# Substitutions in a nanobody designed against late competence development protein

Target, late competence development protein: MIKNYMEVIVDDLFPTIIDEYMDICKCDKCIDDIKAIALNNLEPIYVVSEKGNMYAKSNELNVQFRTDVIKELTEAIEIVSQNPRH

Starting nanobody, numbered sequentially along the chain: QLQLVESGGGLVQAGGSMRLSCAASGSISRSLMGWHRQAPGKQRELVAAIVGKLPLYDDSVKGRFTISRDNTKNTVYLQMNSLKVEDTAVYYCARFGLRHSNGIDYWGQGTQVTVSS

Co-folded model of the target and the binder:
Amino acid sequence: MIKNYMEVIVDDLFPTIIDEYMDICKCDKCIDDIKAIALNNLEPIYVVSEKGNMYAKSNELNVQFRTDVIKELTEAIEIVSQNPRH
Amino acid sequence: QLQLVESGGGLVQAGGSMRLSCAASGSISRSLMGWHRQAPGKQRELVAAIVGKLPLYDDSVKGRFTISRDNTKNTVYLQMNSLKVEDTAVYYCARFGLRHSNGIDYWGQGTQVTVSS
């Protein structure tokens, strides 16, 4: 019932960013590490209803919000790609 | 310590084009850069950003504006096409700061863009 909508946003934006990196490890463990680092540096958006989903969707329209999420993903990619844990 | 200097603003007719430049006093090759604008009586708002190689745009300018950077010249550009009176604002170049700053660690002084009908 309760979920962190930020996970949905990260999963949606991740392909856009990761395709820009040709020479990094993209195994499941590295991808999970990247997403975990990014999510731990983003504010969660806990939702429990359909109205909560509408609120989260309006945040996706804001370019500042999208830029902030992509910033955290980019920083996470740089961390993991330099120190892979596989 | 980093200085950002905008140029290229001025008066332009609606439907016209203009290119803004933002010269940095040091390297911006690893920086997350953006253009913000502030219309009279309004809050400063992000218009476009370049994150890594990925450009991002506010929906109001998507398809009309193009952000780019030249890392060899330490310069960020904003190409503005199909300008509207609503685009009238002071445009600021900015560098995004560290995580908990929630935004910008360096601002330029701004350049005025005025779109006349």

All structures and effects on binding described here were predicted computationally, and none was measured in the laboratory.

## Round 1: R99F

With R99F, binding was predicted to be comparable to that of the starting design. In the binder's CDR3, Arg99 had contacted target Asn41 and formed salt bridges with target Glu72 and Glu75. Phe99 instead lay against target Glu75 and Ile79, with a backbone hydrogen bond to Glu75. These contacts may have offset the lost charge pairing. The starting design remained the parent, the best design so far.

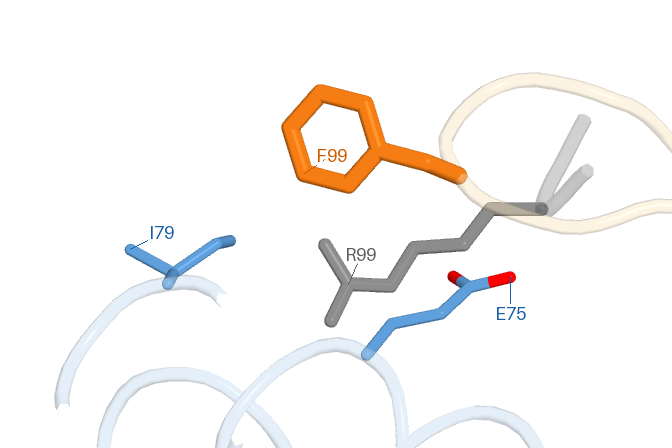
R99F near target Glu75 and Ile79, with the old binder overlaid on the new pose (old side chain gray, new side chain orange, target residues blue). Dashes in these pictures mark polar contacts in a single prediction; some don't hold up in repeat predictions, and the text doesn't count them.

## Round 2: Y57N

Introducing Y57N decreased the predicted affinity. Tyr57, in CDR2, had made a backbone hydrogen bond to target Arg66. The variant could not be placed reliably on the target, so its contacts offered no explanation. The parent was kept.

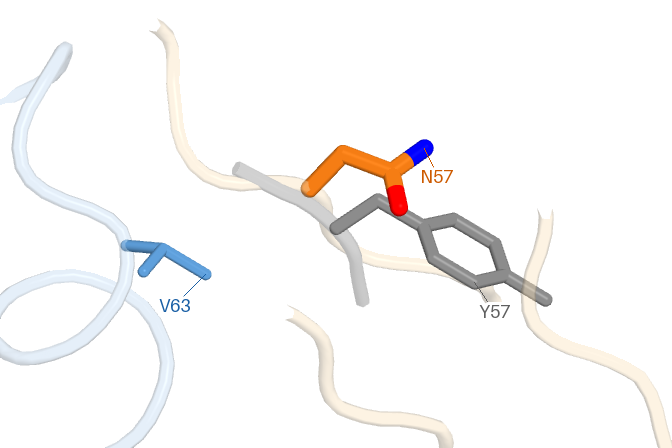
Y57N beside target Val63.

## Round 3: L56V

When L56V was introduced into the parent, modelled binding held steady. Leu56 in CDR2 had rested against target Thr67 and Ile70, whereas the shorter valine met target Val63 and Arg66. One patch of the helix was apparently traded for another of similar value, and the substitution was not retained.

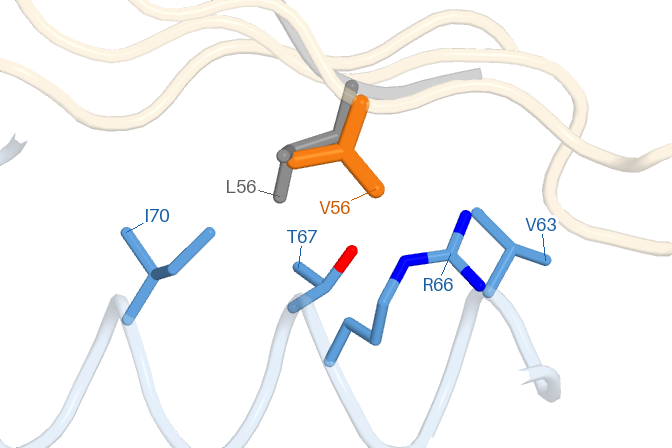
L56V with target Val63, Arg66, Thr67 and Ile70.

## Round 4: V51F

The V51F variant was predicted to bind more strongly than the parent. Val51 in CDR2 had only grazed target Ile70 and Thr74. Phe51 engaged both and reached target Ile17 and Glu20, suggesting that the ring filled a largely nonpolar space between helices. Binder Arg30 also gained contact with target Tyr21, although binder Gly97 lost its backbone hydrogen bond to target Lys71. This variant became the parent.

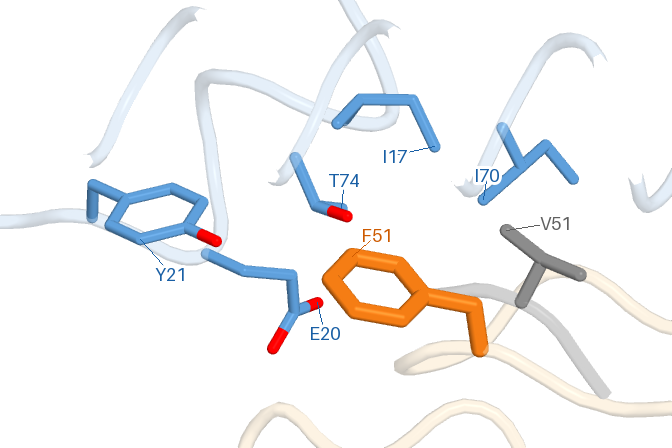
V51F with target Ile17, Glu20, Tyr21, Ile70 and Thr74, the old binder overlaid on the new pose.

## Round 5: Y57R

Of the parent and the Y57R variant, the better predicted binder was the parent. Arg57 lost the backbone hydrogen bond to target Arg66 and only brushed target Val63. A positive charge near Arg66 may have been unfavorable, and gains elsewhere, including a backbone hydrogen bond between binder Lys53 and target Glu20, did not appear to compensate.

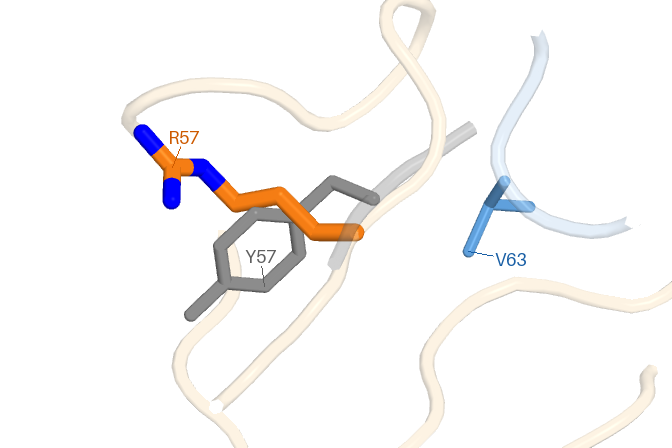
Y57R beside target Val63.

## Round 6: Y57I

After Y57I, the computed affinity was about the same. Ile57 preserved the backbone hydrogen bond to target Arg66, suggesting that another hydrophobic residue could stand in for tyrosine without its ring or hydroxyl. The parent kept Tyr57.

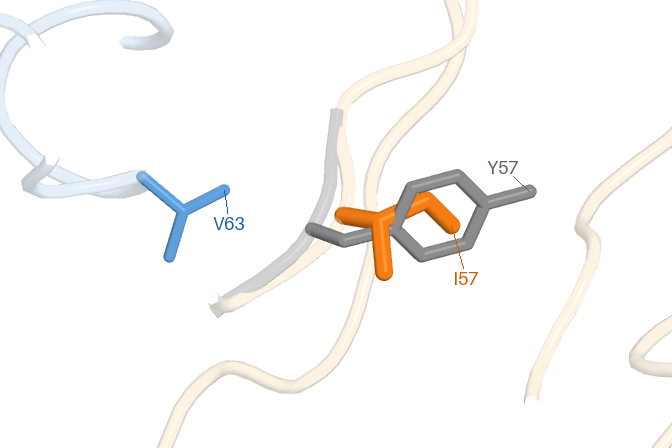
Y57I beside target Val63.

## Round 7: N102G

With N102G, binding was expected to be comparable to the parent's. Both asparagine and glycine at this CDR3 position made only marginal contact with target Lys71. Binder Arg30 gained a salt bridge with target Asp23, while binder Ser101 lost a backbone hydrogen bond to target Lys71. Such shifts may have balanced out, and the substitution was set aside.

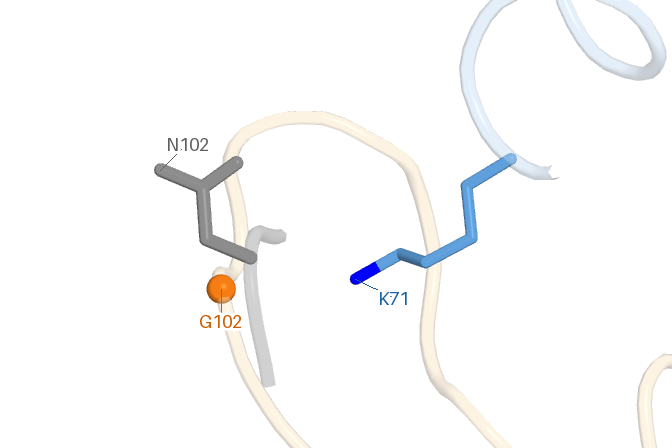
N102G beside target Lys71.

## Round 8: L56D

Introducing L56D left the predicted affinity essentially unchanged. In this parent, Leu56 contacted target Arg66, Thr67 and Ile70. Asp56 instead touched target Val63 and formed a salt bridge with Arg66, which plausibly made up for the lost nonpolar contact. The parent was kept.

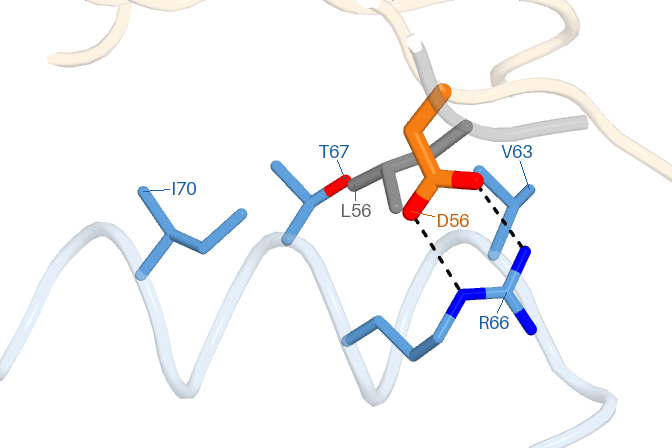
L56D with target Val63, Arg66, Thr67 and Ile70.

## Round 9: L56V

When L56V was introduced into the parent carrying Phe51, modelled binding improved. Valine exchanged target Thr67 for Val63 while keeping Arg66 and Ile70. Binder Leu54 gained contacts with target Leu13 and Ile17, and binder Leu46 with target Thr67. The same substitution had been neutral in round 3, so its benefit appeared to depend on Phe51, perhaps through a closer fit of CDR2. The variant became the parent.

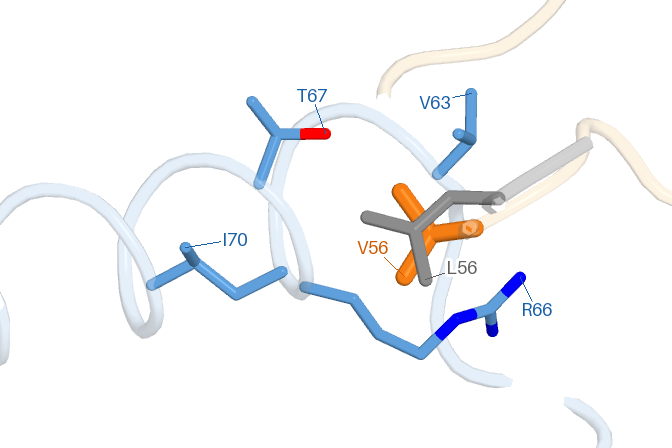
L56V with target Val63, Arg66, Thr67 and Ile70.

## Round 10: F51L

The F51L variant was predicted to bind less strongly than the parent. Phe51 by now spanned target Ile17, Glu20, Tyr21, Ile70 and Thr74, of which leucine retained only Ile70. Together with the earlier valine, this suggested that hydrophobicity alone was insufficient and that the ring's breadth mattered. Phe51 was retained.

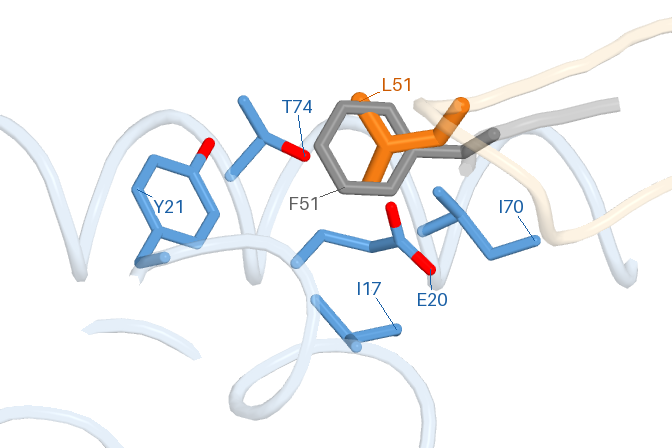
F51L with target Ile17, Glu20, Tyr21, Ile70 and Thr74.

## Round 11: Y57K

Between the parent and the Y57K variant, the prediction favored the parent. Lys57 kept the backbone hydrogen bond to target Arg66, so that contact did not explain the decline. Since asparagine, arginine and lysine all fared worse while isoleucine was tolerated, the position seemed to prefer a hydrophobic side chain.

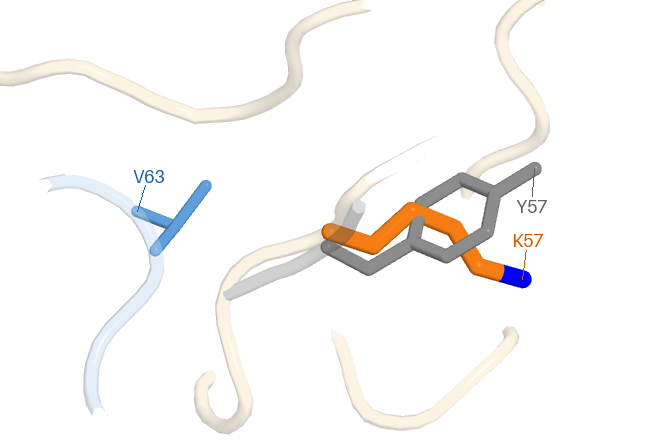
Y57K beside target Val63.

## Round 12: L54W

After L54W, the computed affinity was far lower. Leu54 in CDR2 had nestled among target Leu13, Thr16, Ile17 and Ile70. Tryptophan kept only Leu13 and Thr16, probably because the indole was too bulky to settle between the helices. The substitution was rejected.

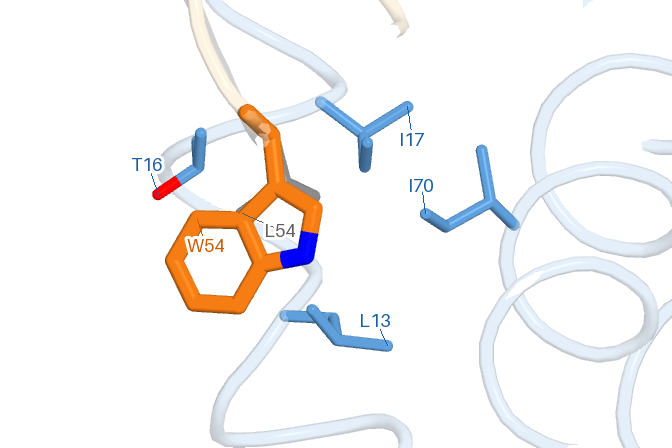
L54W with target Leu13, Thr16, Ile17 and Ile70.

## Round 13: L54I

With L54I, binding was expected to be poorer. Isoleucine retained target Thr16 and Ile17 but lost Leu13 and Ile70, and binder Leu32 also lost contact with target Ile70. Isoleucine matches leucine in size but branches nearer the backbone, so this site appeared to select for shape as well as volume. Leu54 was retained.

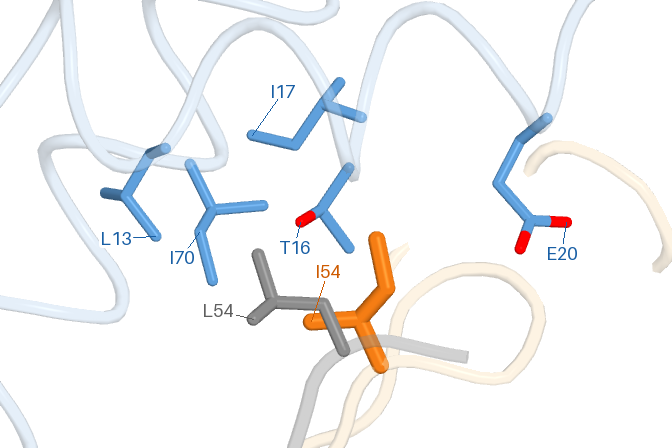
L54I with target Leu13, Thr16, Ile17, Glu20 and Ile70.

## Round 14: R30L

Introducing R30L increased the predicted affinity. Arg30 in CDR1 had contacted target Tyr21, whereas leucine lay against both Glu20 and Tyr21. A compact nonpolar group may have better suited the aromatic ring and the aliphatic part of the glutamate. Elsewhere, binder Arg99 gained contact with target Ile79, and binder Lys62 no longer lay close to the similarly charged target Arg66. The variant became the parent.

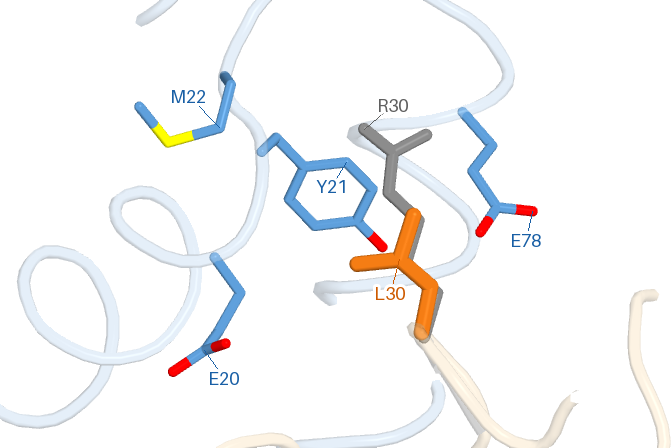
R30L with target Glu20, Tyr21, Met22 and Glu78.

## Round 15: A49H

When A49H was introduced into the parent, modelled binding declined sharply. Ala49 in CDR2 had sat against target Thr67, and histidine kept that contact while adding a hydrogen bond. However, binder Leu32 lost target Thr67, and framework Leu46 lost target Gln64 and Thr67. The larger side chain probably displaced its neighbors from the helix, at a cost exceeding the new bond. Ala49 was retained.

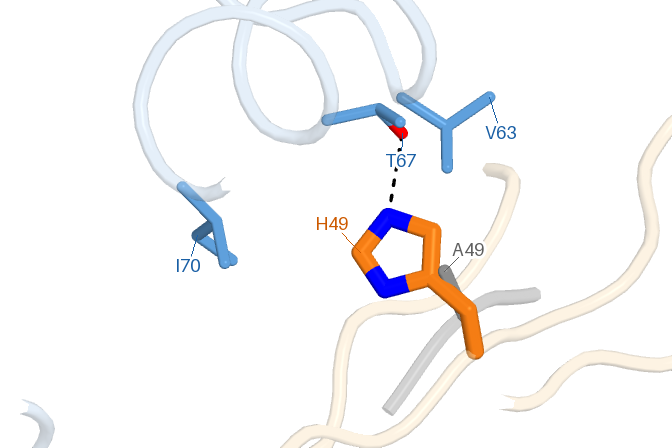
A49H with target Val63, Thr67 and Ile70.

## Round 16: L32R

The L32R variant was predicted to bind far less strongly than the parent. Leu32 in CDR1 had contacted target Thr67, Ile70 and Lys71. No reliable arrangement emerged for the variant, so the cause remained uncertain, although a positive charge in this snug site beside Lys71 would plausibly be unfavorable. The parent was kept.

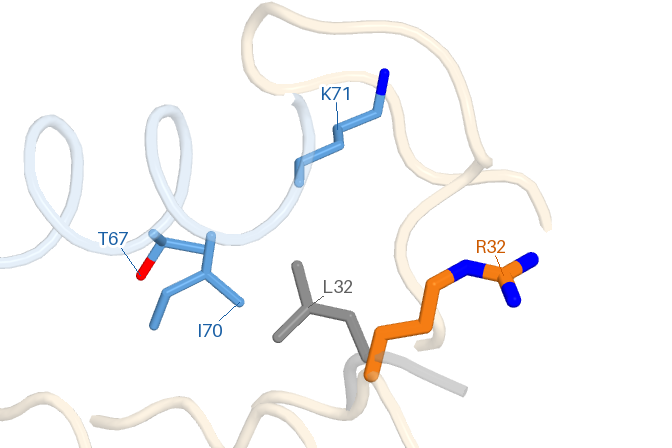
L32R with target Thr67, Ile70 and Lys71, the variant overlaid on the parent's pose.

## Round 17: F96L

Of the parent and the F96L variant, neither was clearly the better predicted binder. Phe96 in CDR3 had leaned against target Thr67, which leucine scarcely reached. Binder Ala49 also lost Thr67, but binder His100 gained contact and a backbone hydrogen bond with target Glu75, possibly compensating. The parent kept Phe96.

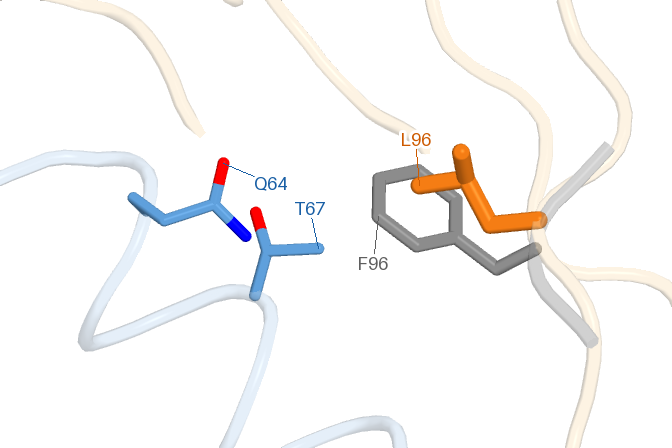
F96L with target Gln64 and Thr67.

## Round 18: H100Y

After H100Y, the computed affinity was about the same. Histidine and tyrosine each only skimmed target Glu75, consistent with a peripheral role for this CDR3 side chain. Binder Val56 lost contact with target Arg66 without evident cost. The substitution was not carried forward.

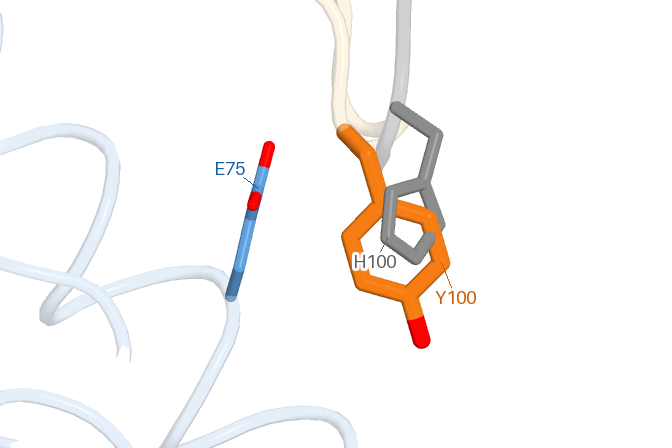
H100Y beside target Glu75.

## Round 19: L30I

With L30I, binding was expected to be poorer. Isoleucine lost leucine's contacts with target Glu20 and Tyr21 and made only glancing contact with target Glu78. As at binder position 54, branching near the backbone may have prevented the fit that leucine achieved. The parent was kept.

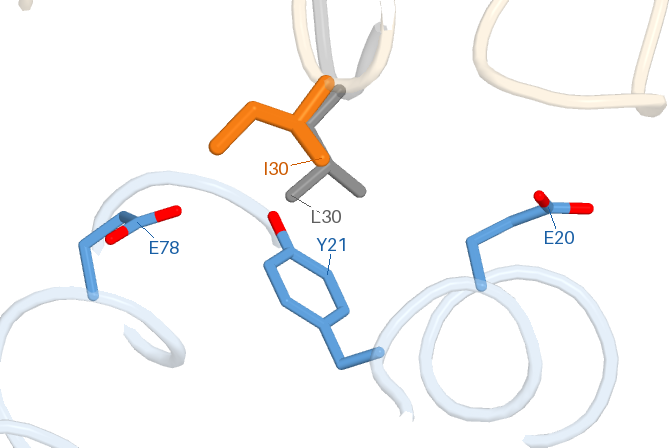
L30I with target Glu20, Tyr21 and Glu78.

## The design carrying R30L, V51F and L56V

Best design overall: QLQLVESGGGLVQAGGSMRLSCAASGSISLSLMGWHRQAPGKQRELVAAIFGKLPVYDDSVKGRFTISRDNTKNTVYLQMNSLKVEDTAVYYCARFGLRHSNGIDYWGQGTQVTVSS

This design was predicted to bind far better than the starting nanobody, and its interface was modelled with moderate confidence.

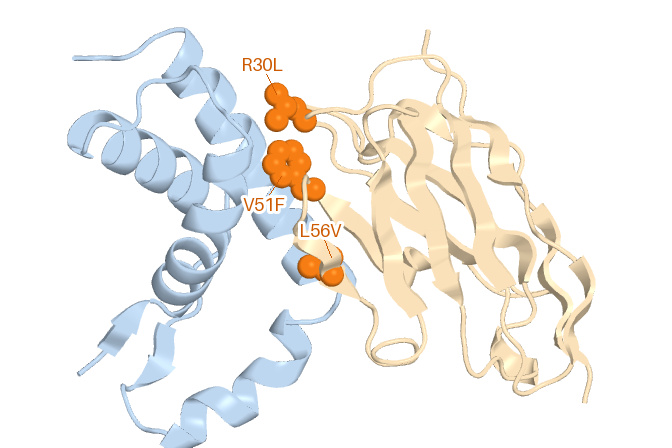
The final complex, with the target pale blue, the binder pale orange and the side chains changed by R30L, V51F and L56V as orange spheres.

## What the predictions favored

The predictions favored closely fitted nonpolar side chains against the target's helices, especially around target Ile17, Thr67 and Ile70. In the binder's CDR2, this meant a broad aromatic ring at position 51, leucine at 54 and, once Phe51 was present, valine at 56. Position 49 did best when small, and position 57 with tyrosine or isoleucine. In CDR1, leucine was favored at position 30, against target Glu20 and Tyr21, and at 32, against target Thr67, Ile70 and Lys71. Framework Leu46 extended the interface but was never varied, while the CDR3 substitutions at 96, 99, 100 and 102 made little predicted difference.

The binder changes to avoid were added bulk at 49 or 54, a smaller aliphatic residue at 51, isoleucine in place of leucine at 30 or 54, arginine at 30 or 32, and asparagine or a positive charge at 57. A new hydrogen bond or salt bridge was not enough to improve predicted binding when it came at the expense of nonpolar fit.